Mutating an antibody Fv against a Rhodobacterales metal-binding protein

A loop tryptophan marks this site on a metal-binding protein from Rhodobacterales, with acidic residues, arginines and a hydrophobic patch nearby. Structures and outcomes were computed rather than measured, each effect coming from a comparison of modelled interfaces.

Target: MDRIVICSTCETGDGVRDGSGFAERLRMALGAGTLVQEHPCLSMCAQPLSLAFSAPGKATYLFAGIDPARDLDDTLAFAALYAAQPDGWIEDARGAGRLRFCLVGRVPA

Starting antibody: VH: QVQLVQSGAEVKKPGSSVKVSCKASGYTFTDSYISWVRQAPGQGLEWIGGISPRSDKTNYNAKFQGRVTITVDKSTTTAYMELSSLRSEDTAVYFCARLPPETLDFILDVWGQGTTVTVSS VL: DIQMTQSPSSLSASVGDRVTITCKASQSISDFLAWYQQKPGKAPKFLIYADNNLQSGVPDRFSGSGSGTDFTLTISSLQPEDFATYFCQQVKGRPATFGQGTKLEIK

The two are predicted to dock like this:
Amino acid sequence: MDRIVICSTCETGDGVRDGSGFAERLRMALGAGTLVQEHPCLSMCAQPLSLAFSAPGKATYLFAGIDPARDLDDTLAFAALYAAQPDGWIEDARGAGRLRFCLVGRVPA
Amino acid sequence: QVQLVQSGAEVKKPGSSVKVSCKASGYTFTDSYISWVRQAPGQGLEWIGGISPRSDKTNYNAKFQGRVTITVDKSTTTAYMELSSLRSEDTAVYFCARLPPETLDFILDVWGQGTTVTVSS
Amino acid sequence: DIQMTQSPSSLSASVGDRVTITCKASQSISDFLAWYQQKPGKAPKFLIYADNNLQSGVPDRFSGSGSGTDFTLTISSLQPEDFATYFCQQVKGRPATFGQGTKLEIK
Repeated sequence: MDRIVICSTCETGDGVRDGSGFAERLRMALGAGTLVQEHPCLSMCAQPLSLAFSAPGKATYLFAGIDPARDLDDTLAFAALYAAQPDGWIEDARGAGRLRFCLVGRVPA
Repeated sequence: QVQLVQSGAEVKKPGSSVKVSCKASGYTFTDSYISWVRQAPGQGLEWIGGISPRSDKTNYNAKFQGRVTITVDKSTTTAYMELSSLRSEDTAVYFCARLPPETLDFILDVWGQGTTVTVSS
Repeated sequence: DIQMTQSPSSLSASVGDRVTITCKASQSISDFLAWYQQKPGKAPKFLIYADNNLQSGVPDRFSGSGSGTDFTLTISSLQPEDFATYFCQQVKGRPATFGQGTKLEIK
């Protein structure tokens, strides 16, 4: 099962904590095959909003600088790319728009 | 150092095929998509297609679909591009290039030296 | 396909000049643009991705700017080794398409 972990305590530049709201919007848009979890800190609070994709046997992706106001569709597009790759290693991420600029790290399976 | 080294120049007759090799070194071969790009004399650059060495999945520019086959050999860390039914307008320098493994960008950060293919009757 | 149009197609300049090359996309490509340098008989060399992300080893006299449809490559003080053809490439859509090139000649 694919998993998205979202920092729940990260504040944007205006001091707003948008992680829980973004997670809720992701849950509403994603099917039962993706688990959206919140975690109080991903150690990336200097670059809010942060989130991670992981699954057993798949590569792990850490993103930071996600804009909850603009990046929902691009996050959903990345989730679809990630779901389509058995090992999670995505080489052509052009469909994921702005997330292409938000990658902090990628760990192979 | 990251390096892509291509096979030597080819002279071909119309209707034949050419297969160009691209030997990769200095990085984990399965981490980077390999693209093929050509440049006709005095012209710009044209993306032909590419391959994931990890999954063997290919993508082709529709212009070349049906005439091009891109493959990899993981044991020799070598990519191949075969273009069939050659025409004089296929005369070009053919390059391989990789996508960087550390980003999600479709940029071509390392290029092979190029292989000149001349198609003449 | 997204078409990329470069201007000028060629230019001549002296060592020390500031030169500017532009690239226009047929539709918005956001920031998804790369610049390459190609010397005669050589492969293209990646220079800059998006807004001023220089490849390691690229001199700081090279800079990029722009977003959407209009993009600019600037060389702040032209050097003899900068004699080359310059290409932009959009990497928003498929196929990834290149501009036709700008040939920079030294007077």

Numbering ran sequentially along each chain, not by an antibody scheme. Each step began from the parent sequence, the best design so far, and only improvements were carried forward.

1. Heavy-chain R54S replaced a CDR-H2 arginine that paired with target Asp87 and lay against Trp89, while light-chain Y49F altered a framework contact with target Phe101. Predicted affinity fell sharply, and no reliable binding mode emerged. The lost salt bridge seemed a likelier cause than the missing hydroxyl.

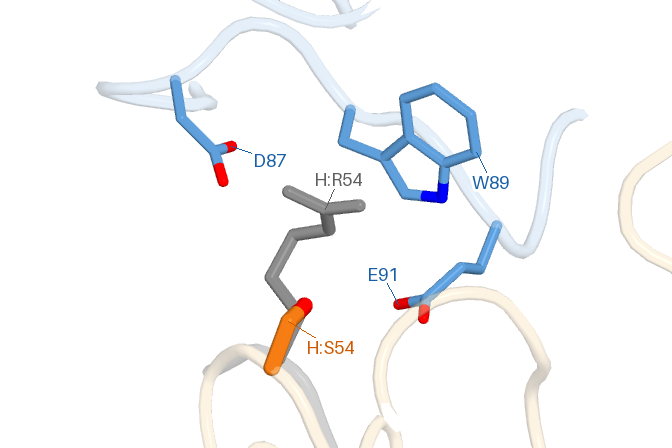
Heavy-chain R54S on the parent pose, with the old side chain gray, the new orange, and target Asp87, Trp89 and Glu91 blue. Each close-up shows one of several predicted models, with close polar atoms joined by dashes; the text follows the consensus of the predictions, so the two can differ.

2. Heavy-chain D31I, D105G and F106Y changed residues beside target Trp89, Arg100 and Asp92/Arg94, respectively; light-chain F32G removed a ring touching target Gly97, Arg100 and Phe101. The set was predicted to destabilize the complex severely. The antibody could not be placed with confidence, perhaps because the glycines loosened its loops.

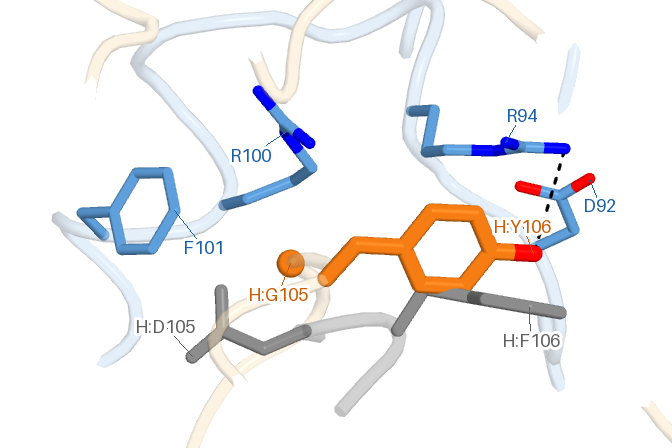
Heavy-chain F106Y and D105G with target Asp92, Arg94, Arg100 and Phe101.

3. Heavy-chain Y33S shortened a CDR-H1 residue resting on target Glu91, and light-chain R94K exchanged a CDR-L3 cation beside target Asp92 and Arg94. Predicted affinity held about level. Lysine kept the arginine's contacts, while serine only grazed Glu91, suggesting that the ring was dispensable.

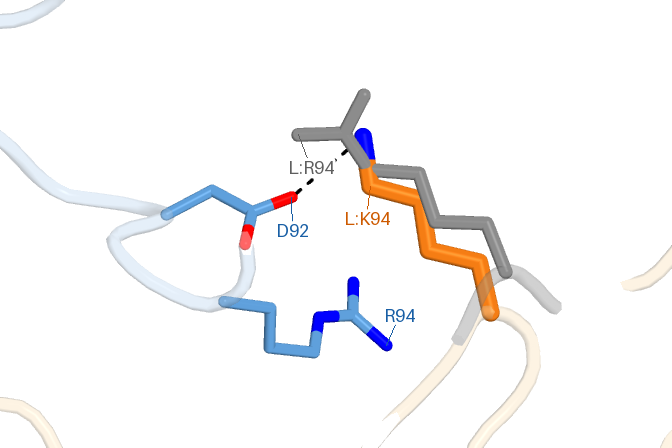
Light-chain R94K with target Asp92 and Arg94.

4. Heavy-chain R54I removed the partner of target Asp87, and T103E changed a residue skimming target Leu103 and Arg106. Light-chain G93Q and R94W altered contacts with target Arg94 and Asp92. A large drop in predicted affinity followed, leaving the pose uncertain. Lost salt bridges or crowding in CDR-L3 could have contributed.

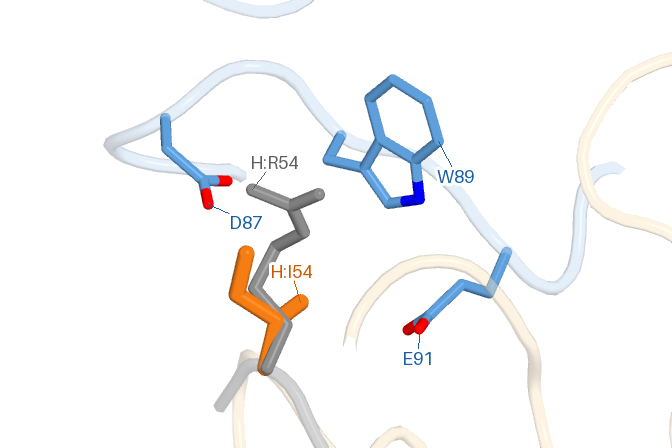
Heavy-chain R54I on the parent pose, with target Asp87, Trp89 and Glu91.

5. Heavy-chain D31Y changed a residue whose backbone hydrogen-bonded to target Trp89; light-chain K92W changed one brushing target Arg94 and Arg100. Modelled stability was essentially unchanged. Tyrosine kept the bond, which needs no particular side chain, and reached target Pro108, while tryptophan stayed peripheral.

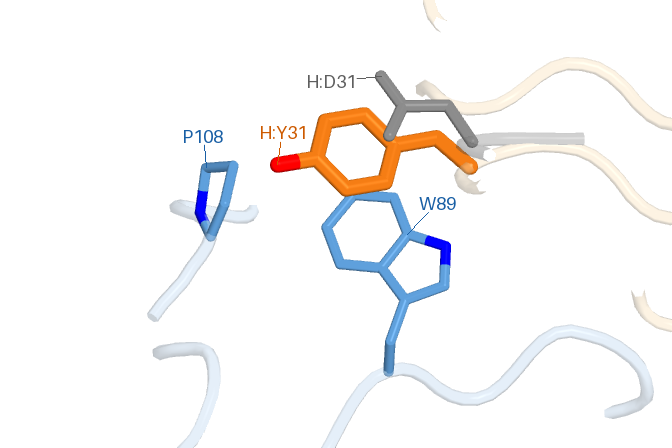
Heavy-chain D31Y with target Trp89 and Pro108.

6. In heavy-chain CDR-H3, L99D lay near target Glu91, F106W against target Asp92 and Arg94, and I107L at a position without steady contact. Light-chain G93S altered a backbone partner of target Arg94. Predicted affinity plunged, with no dependable pose. Repulsion between acids or an oversized ring was a possible cause.

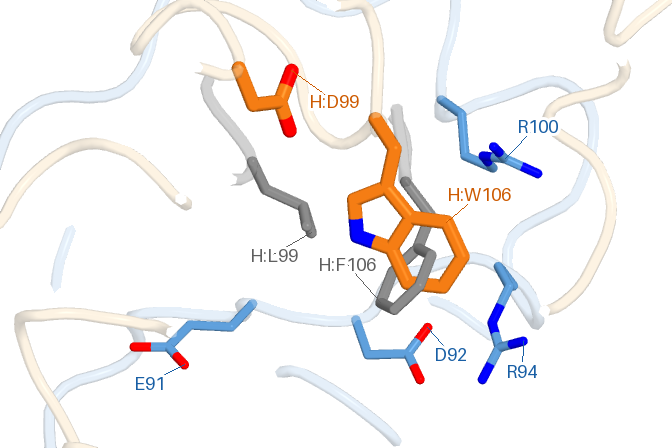
Heavy-chain F106W and L99D with target Glu91, Asp92, Arg94 and Arg100.

7. Heavy-chain D31S and F106P changed contacts with target Trp89 and Asp92/Arg94. Light-chain N53R replaced an unengaged CDR-L2 residue, and V91Y one whose backbone bonded to target Arg100. Predicted affinity rose, and all four entered the parent sequence. Light-chain Arg53 met target Phe101, and light-chain Tyr91 lay against target Arg94, bonding to it through the backbone. Heavy-chain Leu104 gained a backbone hydrogen bond with target Ala93, and heavy-chain Asp105 a salt bridge with target Arg100, although light-chain Phe32 and Gly93 lost contacts. Proline may have set CDR-H3 in a better shape, but no mutation was isolated.

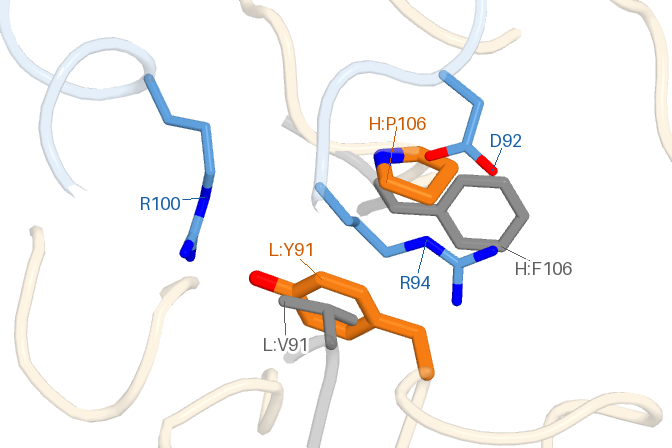
Heavy-chain F106P and light-chain V91Y with target Asp92, Arg94 and Arg100.

8. Heavy-chain L104Q replaced a leucine nestled among target Phe63, Ala93, Arg100 and Leu103. Heavy-chain R54V and light-chain D31Y removed salt bridges to target Asp87 and Arg100, and heavy-chain P100N lay near target Arg106. Strong destabilization was predicted, without a credible pose. Besides the lost charges, an amide probably suited the hydrophobic patch poorly.

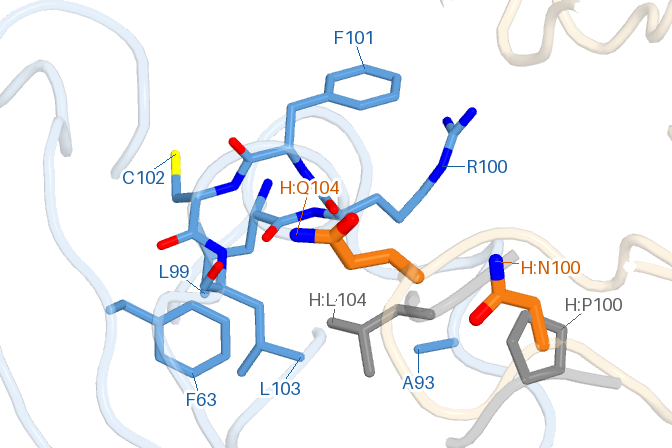
Heavy-chain L104Q and P100N on the parent pose, with target Phe63, Ala93, Arg100 and Leu103.

9. Heavy-chain P100S changed a marginal neighbour of target Arg106, while heavy-chain P106F and light-chain Y91R and R94N changed residues around target Arg94. Predicted affinity fell. Light-chain Arg91 sat close to target Arg100, plausibly repelling it. The backbone bond from heavy-chain Leu104 and the salt bridge from light-chain Asp31 both disappeared.

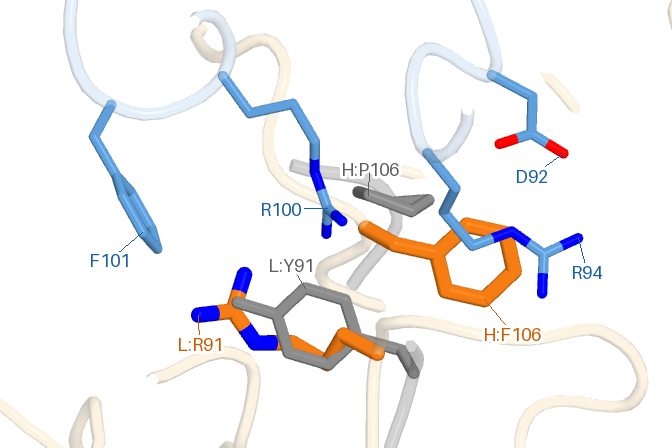
Light-chain Y91R and heavy-chain P106F, with the parent overlaid on the new pose, beside target Asp92, Arg94, Arg100 and Phe101.

10. Heavy-chain Y33F and S52T changed a neighbour and a hydrogen-bond partner of target Glu91, and L104T shortened the leucine in the hydrophobic patch. Light-chain K92G altered a backbone partner of target Arg94. Computed affinity dropped steeply, and placement became unreliable. Threonine may have been too short and polar for the patch.

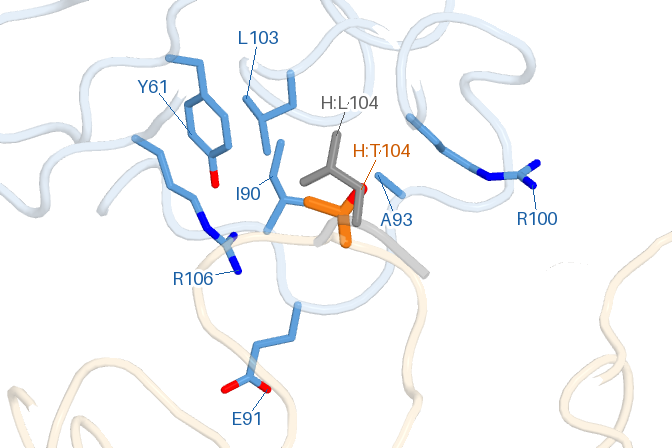
Heavy-chain L104T with target Tyr61, Ile90, Ala93, Arg100 and Leu103.

11. Heavy-chain S31G and R54Y changed residues lying against target Trp89; light-chain D31F and R53N changed partners of target Arg100 and Phe101. Together they were predicted to destabilize the complex greatly. No convincing arrangement remained, possibly because aromatic rings could not replace the salt bridges to target Asp87 and Arg100.

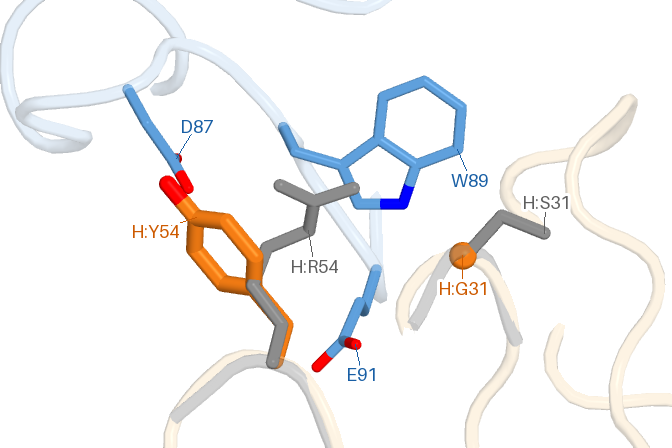
Heavy-chain R54Y and S31G on the parent pose, with target Asp87, Trp89 and Glu91.

12. Heavy-chain R54N and D105Q neutralized the partners of target Asp87 and Arg100, while light-chain R53M and K92S changed contacts with target Phe101 and Arg94. The loss in predicted affinity was large and the pose unresolved. Neutral amides apparently made poor substitutes for paired charges.

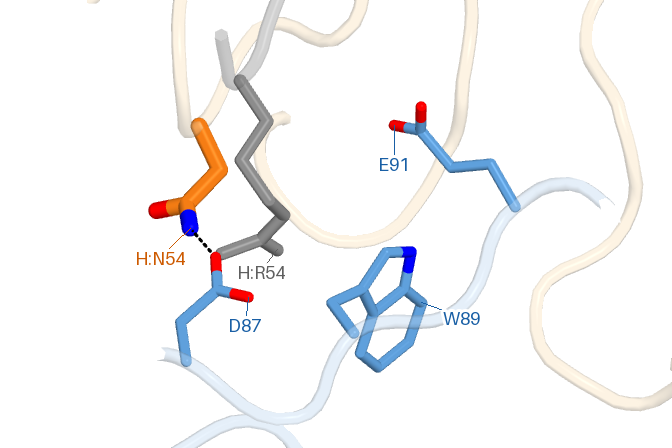
Heavy-chain R54N with target Asp87, Trp89 and Glu91.

13. Light-chain F32P removed a CDR-L1 ring resting on target Arg94 and Arg100, and Y49R changed a residue grazing target Phe101. Predicted affinity declined. Both new residues only skimmed Phe101, and backbone bonds to target Trp89 and Arg94 were lost. The ring had probably offered the arginines a useful flat surface.

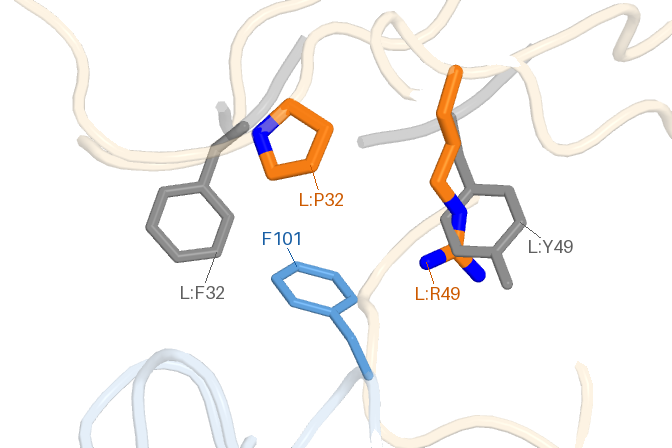
Light-chain F32P and Y49R, with the parent overlaid on the new pose, beside target Phe101.

14. Heavy-chain P100S, near target Arg106, was paired with light-chain R94N, which removed a positive charge close to target Arg94. The pair was predicted to stabilize the complex and joined the parent sequence. Serine remained marginal and asparagine made no lasting contact, so relief of repulsion was a plausible reason. Both had appeared in step 9, which implicated heavy-chain P106F, light-chain Y91R or both in that decline.

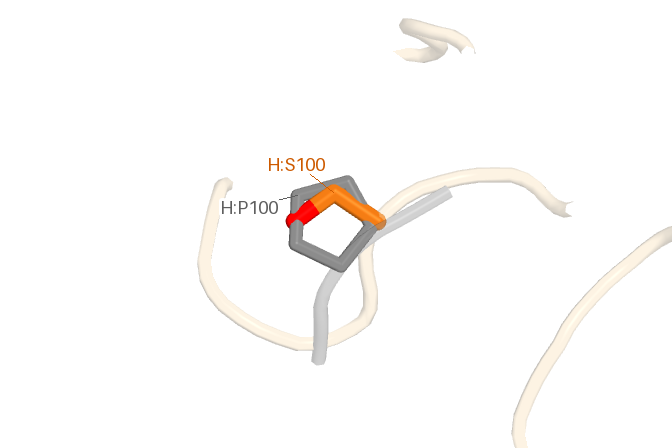
Heavy-chain P100S, with no target residue close enough to draw.

15. Heavy-chain S31D and L99E changed residues beside target Trp89 and Glu91; light-chain R53I replaced a contact with target Phe101, and A96E an unengaged residue. Predicted affinity fell far below that of the parent sequence. Both glutamates formed salt bridges with target Arg94, but the pose shifted. Heavy-chain Leu104 lost its backbone bond, light-chain Asp31 lost its salt bridge, and isoleucine missed Phe101. The new ion pairs seemingly could not repay these losses.

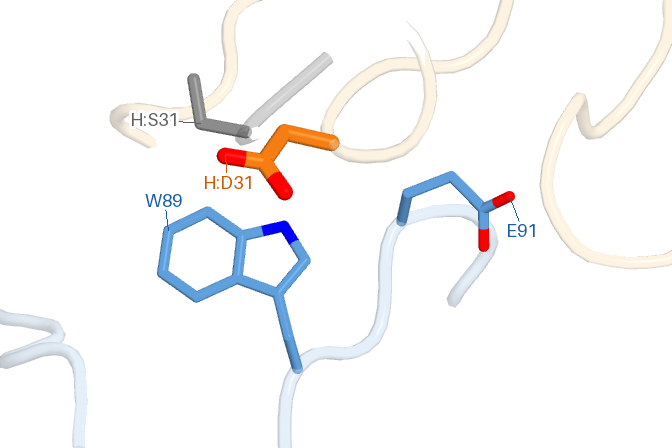
Heavy-chain S31D with target Trp89 and Glu91.

16. Heavy-chain S100R lay near target Arg106, light-chain Y49S and R53Y bordered target Phe101, and light-chain Y91L removed a ring from target Arg94. Marked destabilization was predicted, with no trustworthy pose. Added repulsion or lost aromatic packing might have been responsible.

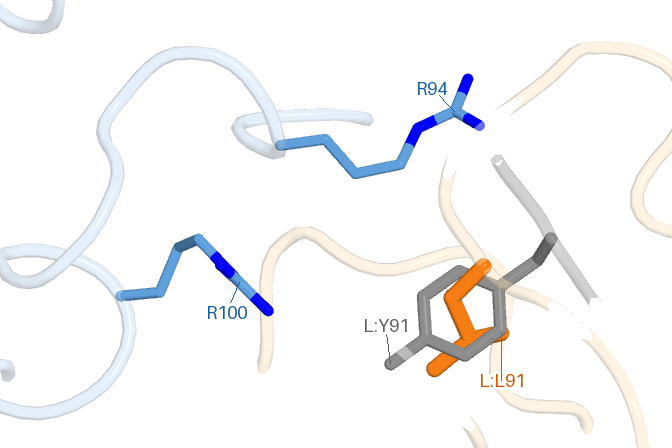
Light-chain Y91L on the parent pose, with target Arg94 and Arg100.

17. Heavy-chain S52R lengthened a CDR-H2 residue hydrogen-bonded to target Glu91, and L99T changed one brushing that glutamate. Light-chain S30D and A96W replaced residues without steady contacts. Predicted affinity rose, and all four were kept. Heavy-chain Arg52 formed a salt bridge with target Glu91 and hydrogen bonds to Gln85 and the Trp89 backbone, while heavy-chain Arg54 also paired with Glu91. The other new residues made little or no contact, so the arginine's fit to this acidic loop was the likeliest explanation, though it was not tested alone.

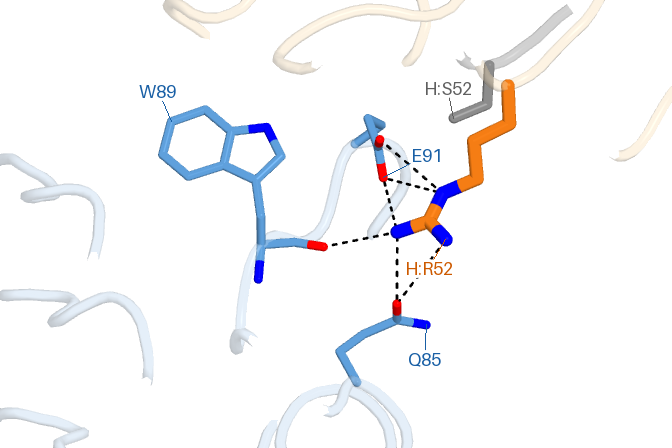
Heavy-chain S52R with target Gln85, Trp89 and Glu91.

Step 17 gave the best design, with predicted affinity far above the start. It carried heavy-chain D31S, S52R, L99T, P100S and F106P, and light-chain S30D, N53R, V91Y, R94N and A96W.

Final antibody: VH: QVQLVQSGAEVKKPGSSVKVSCKASGYTFTSSYISWVRQAPGQGLEWIGGIRPRSDKTNYNAKFQGRVTITVDKSTTTAYMELSSLRSEDTAVYFCARTSPETLDPILDVWGQGTTVTVSS VL: DIQMTQSPSSLSASVGDRVTITCKASQSIDDFLAWYQQKPGKAPKFLIYADNRLQSGVPDRFSGSGSGTDFTLTISSLQPEDFATYFCQQYKGNPWTFGQGTKLEIK

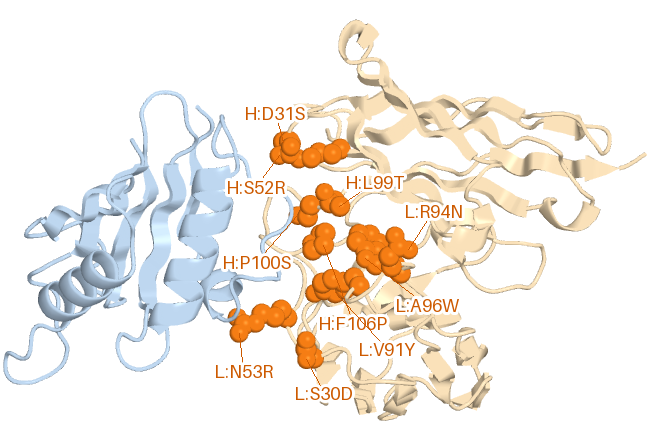
The final complex, with the target pale blue, the antibody pale orange and side chains differing from the start as orange spheres.

The predictions favored arginines at heavy-chain 52 and 54 against target Asp87, Trp89 and Glu91, and leucine at heavy-chain 104 in the patch around target Phe63 and Leu103. Target Arg100 was matched by aspartates at heavy-chain 105 and light-chain 31. Aromatic rings at light-chain 32 and 91 and proline at heavy-chain 106 suited target Arg94, while light-chain Arg53 covered target Phe101. Heavy-chain 31 held target Trp89 through its backbone as aspartate, tyrosine or serine.

The predictions disfavored sets that removed heavy-chain Arg54, made heavy-chain 104 polar, stripped the light-chain rings or put an acid at heavy-chain 99. Positive charge at light-chain 91 or 94, beside the target's arginines, also looked best avoided. Because mutations always came in groups, each of these preferences remained an inference.